A tryptophan sits on a helix among acidic side chains at this site on a barstar family protein, offering a broad nonpolar face in charged surroundings. The binder is a nanobody of 120 residues.

Target sequence: MYVLPEGLARVPDFFRAIKSGLPLDPPLTGDRNWDALADSLWEGLNALEDGRIAIVWPQVHVGADAELATAVDVLDQVAGLLADPDATVGRPKVVHVILT

Starting nanobody: QVQLQESGGGLVQAGGSLRLSCAASGSILSKKANGWYRQAPGKEREFVAGISIYGSTEYADSVKGRFTISRDNDTVYLQMNSLKPEDTAVYYCAALVTTRFRDLSRVLYWGQGTQVTVSS

Predicted structure:
């Protein structure tokens, strides 16, 4: 289970939290490239032995900032690719993105 | 059971233009990175152009400035201008897991291919 810091309000803080808390392959050096984040996060999570993964993001207000809505969408898209048997070569994962 | 279908190939004179299209069953292309690849006789399949889910594009050096990849929801296009005889190949549409377009192990689905022939 991966828990992001509560009350993340800005996109740079979100990128920093992902870089420090979640597995990324390769590690990211920037904080503005959504494609790089999605690619690295998928690779990092796909390499885990665990078949069930939870990412918890407490106290998020996606409606207040369009770029934070993008961040939620990116996590959801990565979760969908991790659950895809074709993308994971027969080793799909159950990935939950939980907003509290 | 995803099937990608290319169209728009054919014979064209050097300096001419063609526009390739790629469609898939379902909404698969809008939810994945997409690419165009080509394979000339006796050569390995090579990357031509790619587009991410978020709209970023990448091109092989040999086509940069002449080819343009674009996407309209579930249809991906390759506009090929200033064609040269060395562009002659079978062109393949692809859907990918990530934007590592030059890593063919990340290609999920290949199209059947469409022939492009550029005469001098």

Numbering runs sequentially along each chain, without an antibody scheme. The structures are computed, and every statement about binding comes from a prediction rather than a measurement.

The tryptophan is the target's W42, and the binder's CDR3 lies across it and the nearby D35, D39 and E43, reaching as far as D86 and A87. CDR2 meets the target's D35, V74 and Q77, while CDR1 meets Q77 and D84. Each design makes one replacement in the running best, which at first is the starting nanobody.

## Design 1: R100Y

The binder's R100, in CDR3, rests against the target's E43, forms a salt bridge with it and hydrogen-bonds to the backbone of D25. What does tyrosine do in its place?

Prediction: Affinity is higher, and R100Y is carried forward. Y100 gives up those contacts to lie against the target's D39, while the binder's V97 gains contact with L81. A ring resting on the helix may be worth more than an exposed salt bridge, which competes with water.

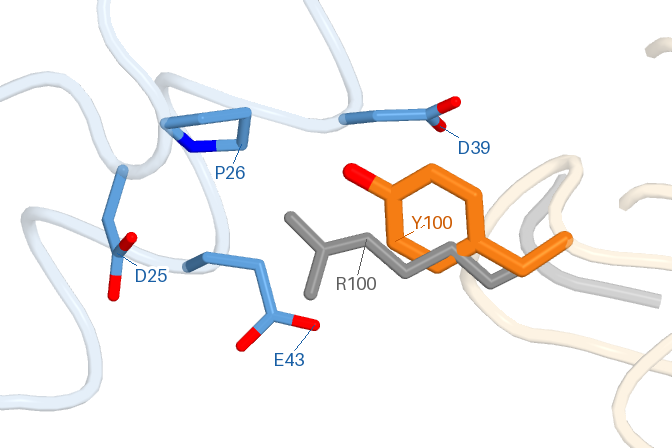
R100Y near the target's D25, P26, D39 and E43, with the old side chain gray, the new one orange and target residues blue. Only one of the repeated predictions is pictured each time, with dashes for its possible hydrogen bonds; the text counts only contacts that most of the models share.

## Design 2: T98N

T98, in the binder's CDR3, sits against the target's D39. How does asparagine, another small polar residue, compare?

Prediction: Binding is much weaker, and T98 stays. The model cannot place the binder with confidence, so there are no new contacts to interpret. Threonine branches at its first side-chain carbon, and losing that shape may unsettle the loop.

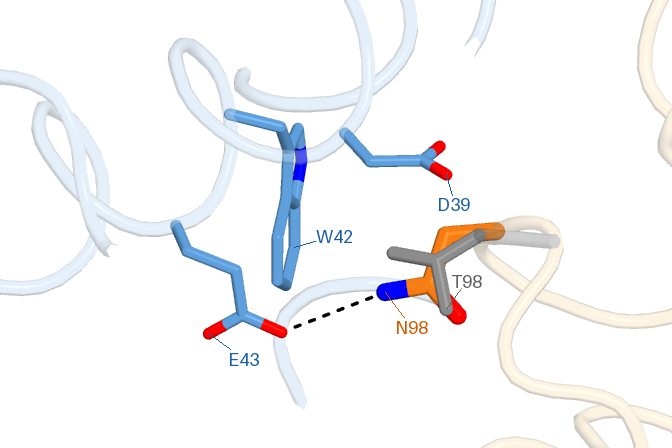
T98N with the target's D39, W42 and E43.

## Design 3: S56N

In CDR2, the binder's S56 hydrogen-bonds to the target's D35. What follows from replacing it with asparagine?

Prediction: Affinity is about the same, so the running best keeps S56. N56 makes the same hydrogen bond, which suggests that either a hydroxyl or an amide can serve this carboxylate.

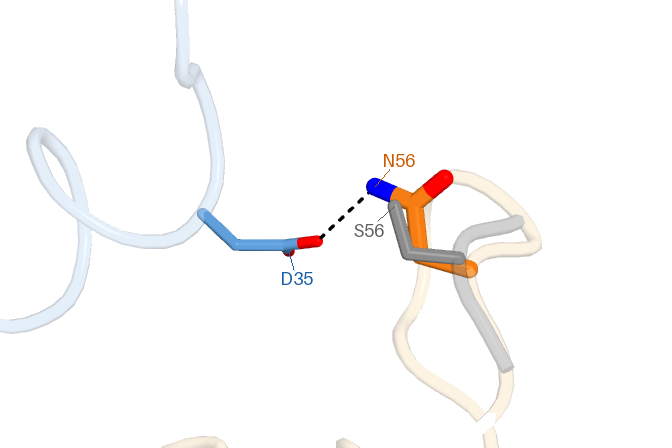
S56N beside the target's D35.

## Design 4: Y100K

The binder's Y100 lies against the target's D39. How does a positively charged lysine fare on this acidic surface?

Prediction: The design binds more weakly, and Y100 is retained. K100 forms a salt bridge with the target's E43, but the D39 contact goes, and the binder's K32 and V97 lose touch with L81. Both arginine and lysine pair with E43 and both trail tyrosine, so the ring's fit seems to matter more than charge.

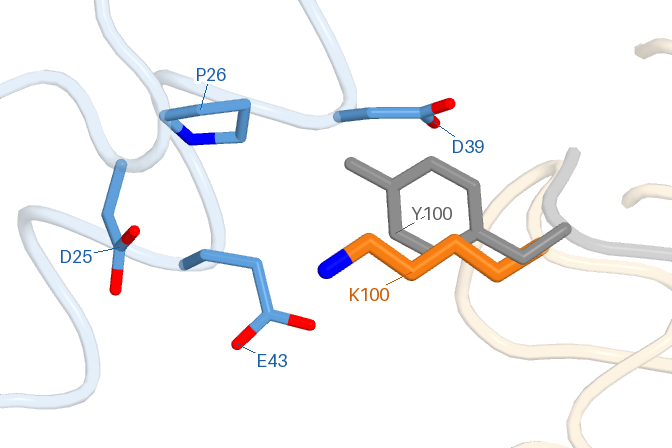
Y100K among the target's D25, P26, D39 and E43.

## Design 5: I53F

I53, in the binder's CDR2, leans on the target's Q77. What happens with the larger, flatter phenylalanine?

Prediction: Binding is stronger, and I53F joins R100Y in the running best. F53 still meets Q77. Elsewhere, the binder's K31 gains a salt bridge with the target's D76 and contact with G80, and the binder's Y54 hydrogen-bonds to Q77. The ring may help seat CDR1 and CDR2 together along this helix.

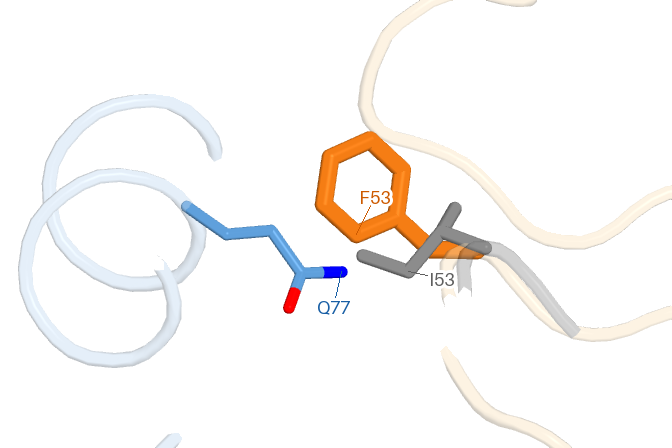
I53F next to the target's Q77.

## Design 6: R106F

The binder's R106, in CDR3, forms a salt bridge with the target's E43. What does an aromatic replacement do here?

Prediction: Affinity is lower, so R106 remains. F106 only grazes E43, giving up the charge pair with little in return. With tyrosine at position 100, R106 is the binder's remaining positive partner for E43, which may make it hard to spare.

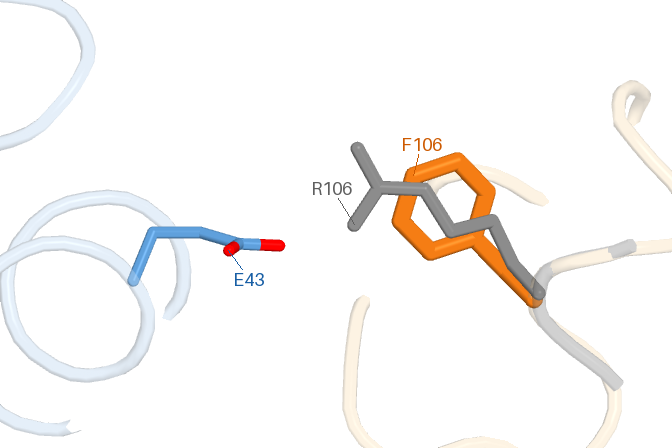
R106F beside the target's E43.

## Design 7: T98P

The binder's T98 touches the target's D39. How does the loop respond to a rigid proline?

Prediction: Far weaker binding results, and the replacement is dropped. No reliable arrangement of the complex emerges. Proline removes a backbone NH and restricts the chain's angles, either of which could distort CDR3.

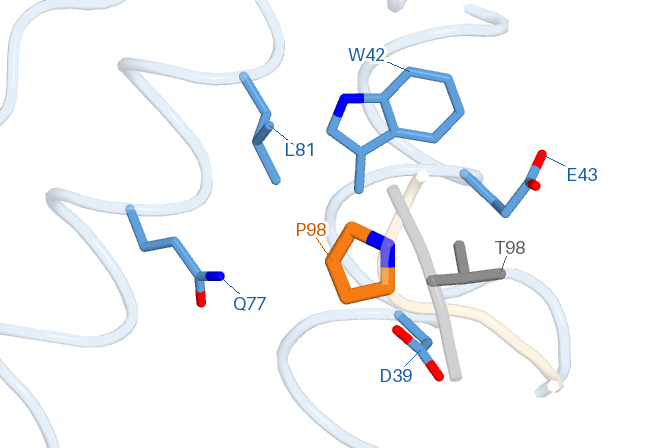
T98P with the target's D39, W42, E43, Q77 and L81.

## Design 8: Y100S

The ring of the binder's Y100 rests on the target's D39. What changes with serine, which offers a hydroxyl without a ring?

Prediction: Affinity falls below that of the running best, which keeps Y100. S100 makes no lasting contact with the target. Tyrosine's advantage probably depends on its reach and surface, since a hydroxyl close to the backbone does not reproduce it.

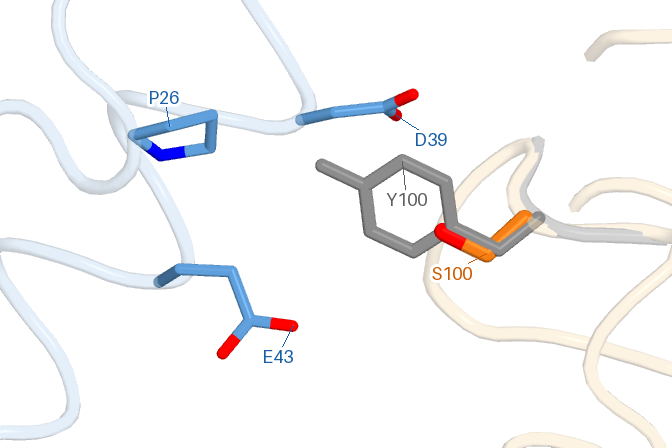
Y100S near the target's P26, D39 and E43.

## Design 9: T98A

Alanine would trim the binder's T98, which contacts the target's D39, down to a methyl group. What is the effect?

Prediction: Affinity is much lower, and T98 is kept. A98 still touches D39, so the contacts do not explain the drop. Threonine's branch or hydroxyl may support the shape of the loop.

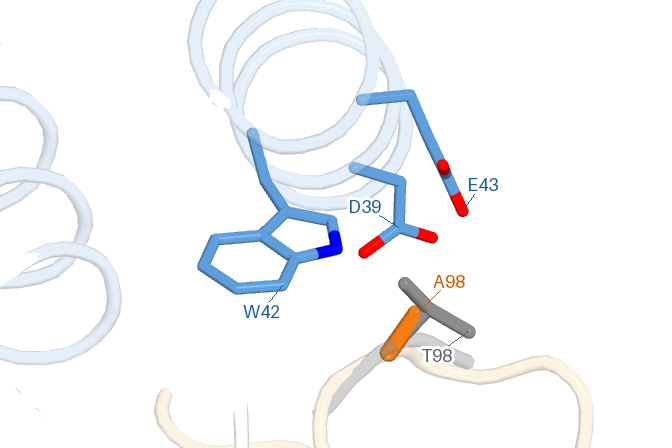
T98A alongside the target's D39, W42 and E43.

## Design 10: L108F

L108, in the binder's CDR3, nestles against the target's D86 and A87. How does phenylalanine fit there?

Prediction: Binding is weaker, leaving L108 in place. F108 keeps both contacts and reaches the target's L81, while the binder's Y54 gains contact with W34 and D35. However, the binder's K31 loses G80 and its salt bridge with D76, and K32 loses its salt bridge with D84. The extra bulk may shift the binder at CDR1's expense.

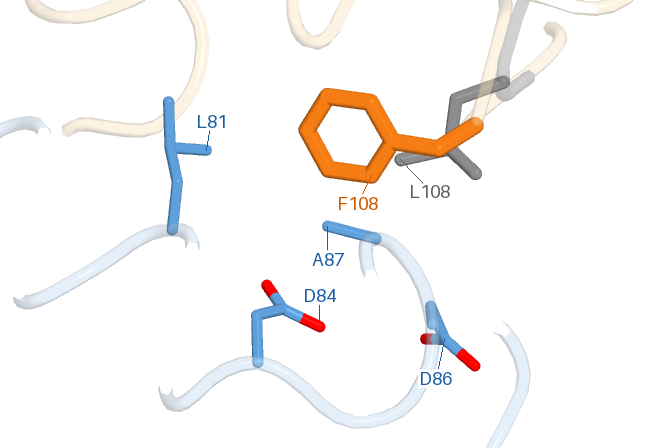
L108F with the target's L81, D84, D86 and A87.

## Design 11: T99K

The binder's T99, in CDR3, fits against the target's D35 and D39, hydrogen-bonding to D39 through both backbone and side chain. What does lysine do between these acids?

Prediction: The design binds far more weakly and is set aside. Its placement on the target is too uncertain to yield contacts. Despite the complementary charge, lysine is probably too long for this close fit, and it lacks threonine's hydroxyl.

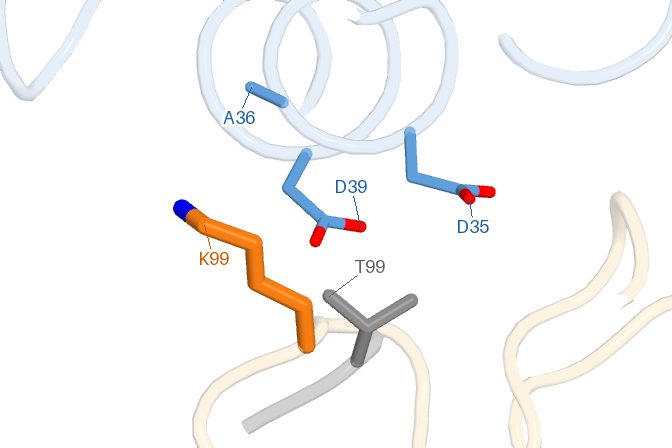
T99K near the target's D35, A36 and D39.

## Design 12: T98I

Isoleucine branches like the binder's T98, the neighbour of the target's D39, but is larger and nonpolar. How does it compare?

Prediction: Affinity is lower, though the loss is smaller than with asparagine, proline or alanine. T98 stays. I98 touches the target's D39, W42 and E43, and CDR2 gains contacts with W34 and D35. Meanwhile, the binder's K31 loses D76 and G80, and T99 loses D35. Branching may preserve part of threonine's role, with the greater size or missing hydroxyl altering the fit.

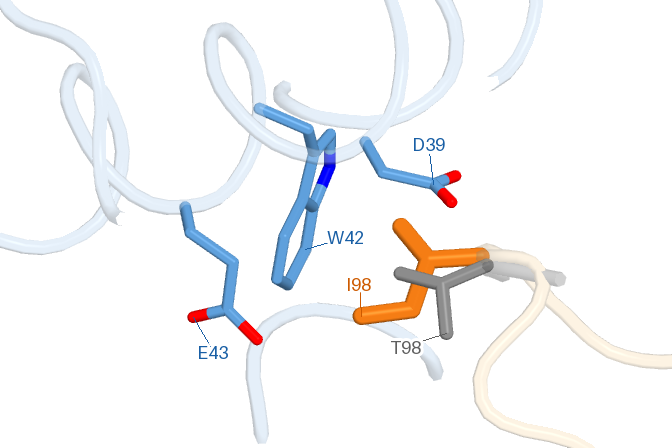
T98I with the target's D39, W42 and E43.

## Design 13: Y54L

The binder's Y54, in CDR2, lies against the target's V74 and Q77 and hydrogen-bonds to Q77. What comes of replacing it with leucine?

Prediction: Affinity is higher, and Y54L enters the running best alongside I53F and R100Y. L54 exchanges tyrosine's contacts for one with the target's W34. A compact nonpolar side chain against the tryptophan ring plausibly buries enough greasy surface to outweigh the lost hydrogen bond.

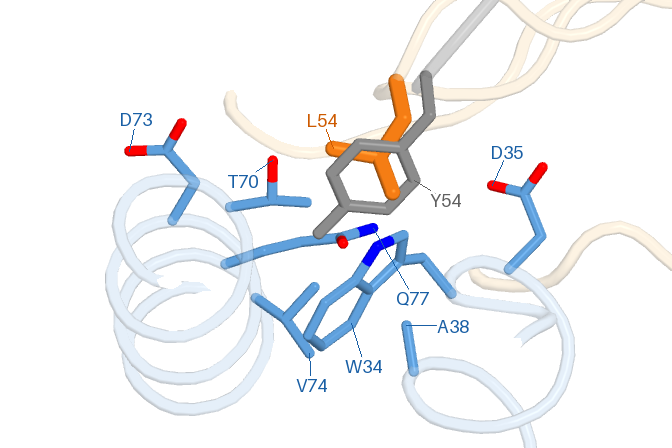
Y54L among the target's W34, D35, A38, T70, D73, V74 and Q77.

## Design 14: L108V

The binder's L108 contacts the target's D86 and A87. What difference does the shorter valine make?

Prediction: Weaker binding follows, so leucine is retained. V108 touches the same residues and the binder's F53 gains the target's V74, but the binder's K31 no longer rests against Q77 and L81. As with phenylalanine, changing the size here appears to disturb CDR1.

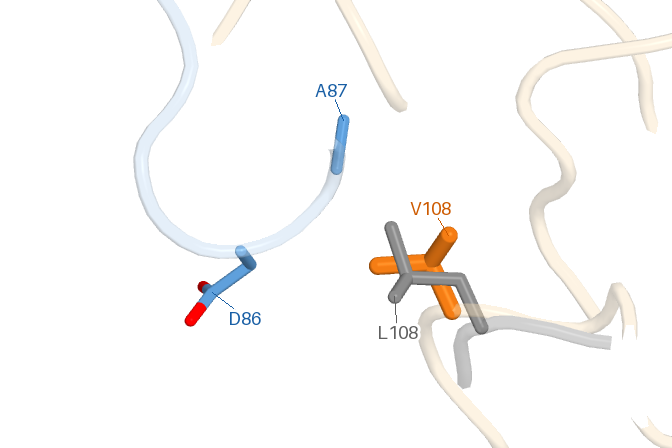
L108V beside the target's D86 and A87.

## Design 15: K32T

In CDR1, the binder's K32 forms a salt bridge with the target's D84. How does a short, neutral threonine fare?

Prediction: Affinity is lower, and K32 stays. T32 loses the bridge and just brushes the target's L81. The binder's K31 also loses its D76 salt bridge and its snug fit against Q77 and L81, suggesting that K32 helps hold the whole loop in position.

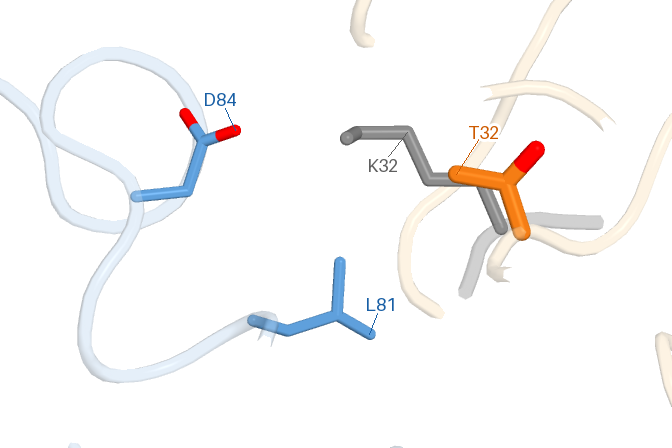
K32T near the target's L81 and D84.

## Design 16: L54T

The binder's L54 sits against the target's W34. What happens with the smaller, polar threonine?

Prediction: Binding is weaker than in the running best, which keeps L54. T54 leaves W34 to touch and hydrogen-bond to the target's D35. The binder's F53 gains A38, but K31 loses its D76 bridge and its fit against Q77 and L81. Tyrosine and threonine each offer a hydrogen bond here, yet leucine's nonpolar contact seems more useful.

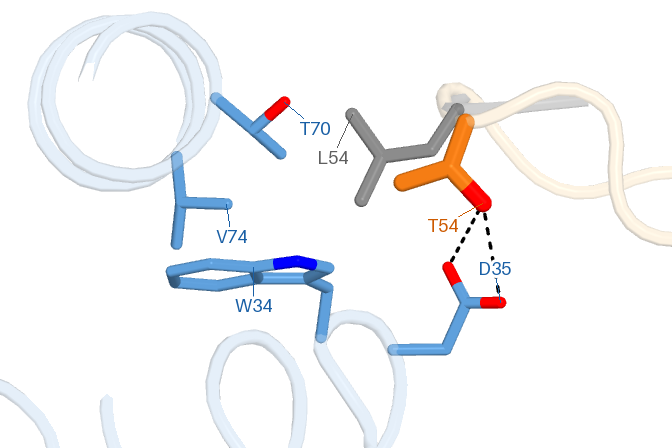
L54T with the target's W34, D35, T70 and V74.

## Design 17: L108Y

Tyrosine would bring a ring and a hydroxyl to where the binder's L108 meets the target's D86 and A87. What is the result?

Prediction: Affinity comes out lower, and L108 remains. Y108 keeps both contacts without adding a hydrogen bond. The binder's K32 gains the target's L81 but loses its D84 bridge, and K31 loses its fit against Q77 and L81. Every replacement at 108 costs CDR1 contacts, so leucine may act as a well-sized spacer.

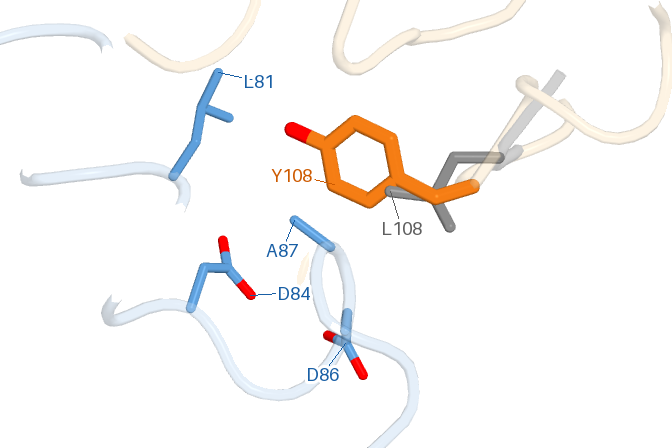
L108Y among the target's L81, D84, D86 and A87.

## Design 18: F53L

The binder's F53 rests on the target's Q77. How does leucine, also nonpolar, compare?

Prediction: The design binds more weakly, so F53 is kept. L53 still touches Q77, but the binder's K31 loses its salt bridge with D76, along with its backbone hydrogen bond and close contact with Q77. Both isoleucine and leucine trail phenylalanine, which suggests that the ring helps position K31.

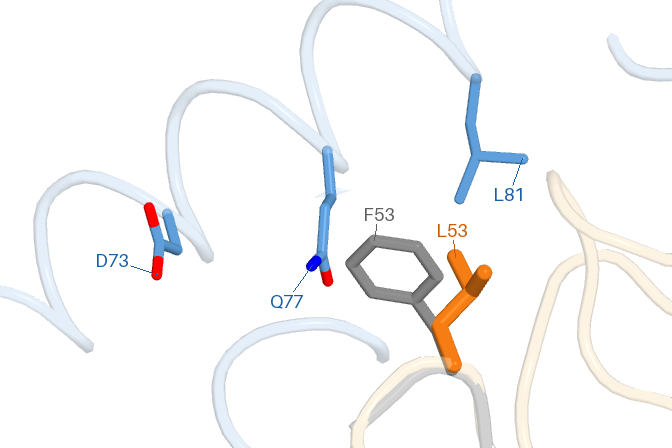
F53L near the target's D73, Q77 and L81.

## What this target wants from a binder

The overall best is design 13, carrying I53F, Y54L and R100Y. Its predicted affinity is much higher than the starting nanobody's, and its interface is modelled with confidence.

Final nanobody: QVQLQESGGGLVQAGGSLRLSCAASGSILSKKANGWYRQAPGKEREFVAGISFLGSTEYADSVKGRFTISRDNDTVYLQMNSLKPEDTAVYYCAALVTTYFRDLSRVLYWGQGTQVTVSS

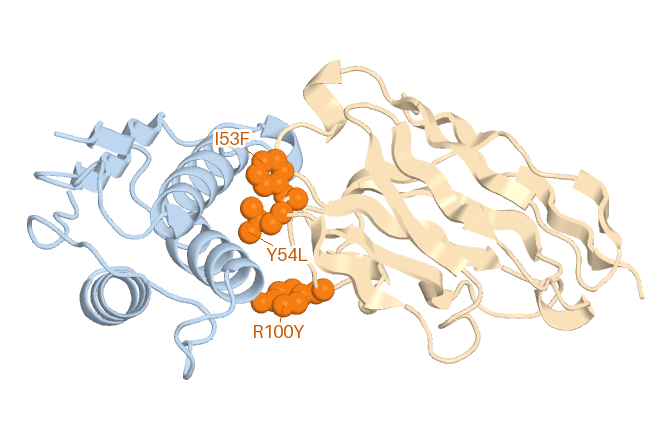
The whole final complex, with the target pale blue, the binder pale orange and the side chains that differ from the start shown as orange spheres.

In CDR3, the predictions favor threonines at 98 and 99 against the target's D39, with tyrosine at 100 beside them. They also favor arginine at 106 for the target's E43 and leucine at 108 for D86 and A87. The binder's V97 covers W42, L81 and A87, and Y109 hydrogen-bonds to D86, though neither position is varied here.

In CDR2, they favor an aromatic ring at 53 against the target's Q77 and leucine at 54 against W34. Serine or asparagine at 56 can hydrogen-bond to D35, as the binder's S52 does. In CDR1, they favor lysine at 32 for the target's D84, along with a fit that keeps the binder's K31 against D76 and Q77.

The predictions argue most strongly against replacing T98 or putting lysine at 99. They also discourage resizing L108, removing the charge at 32 or 106, and placing a positive charge at 100 merely because the target is acidic. A new local contact can come with lower predicted affinity when CDR1 loses its hold elsewhere.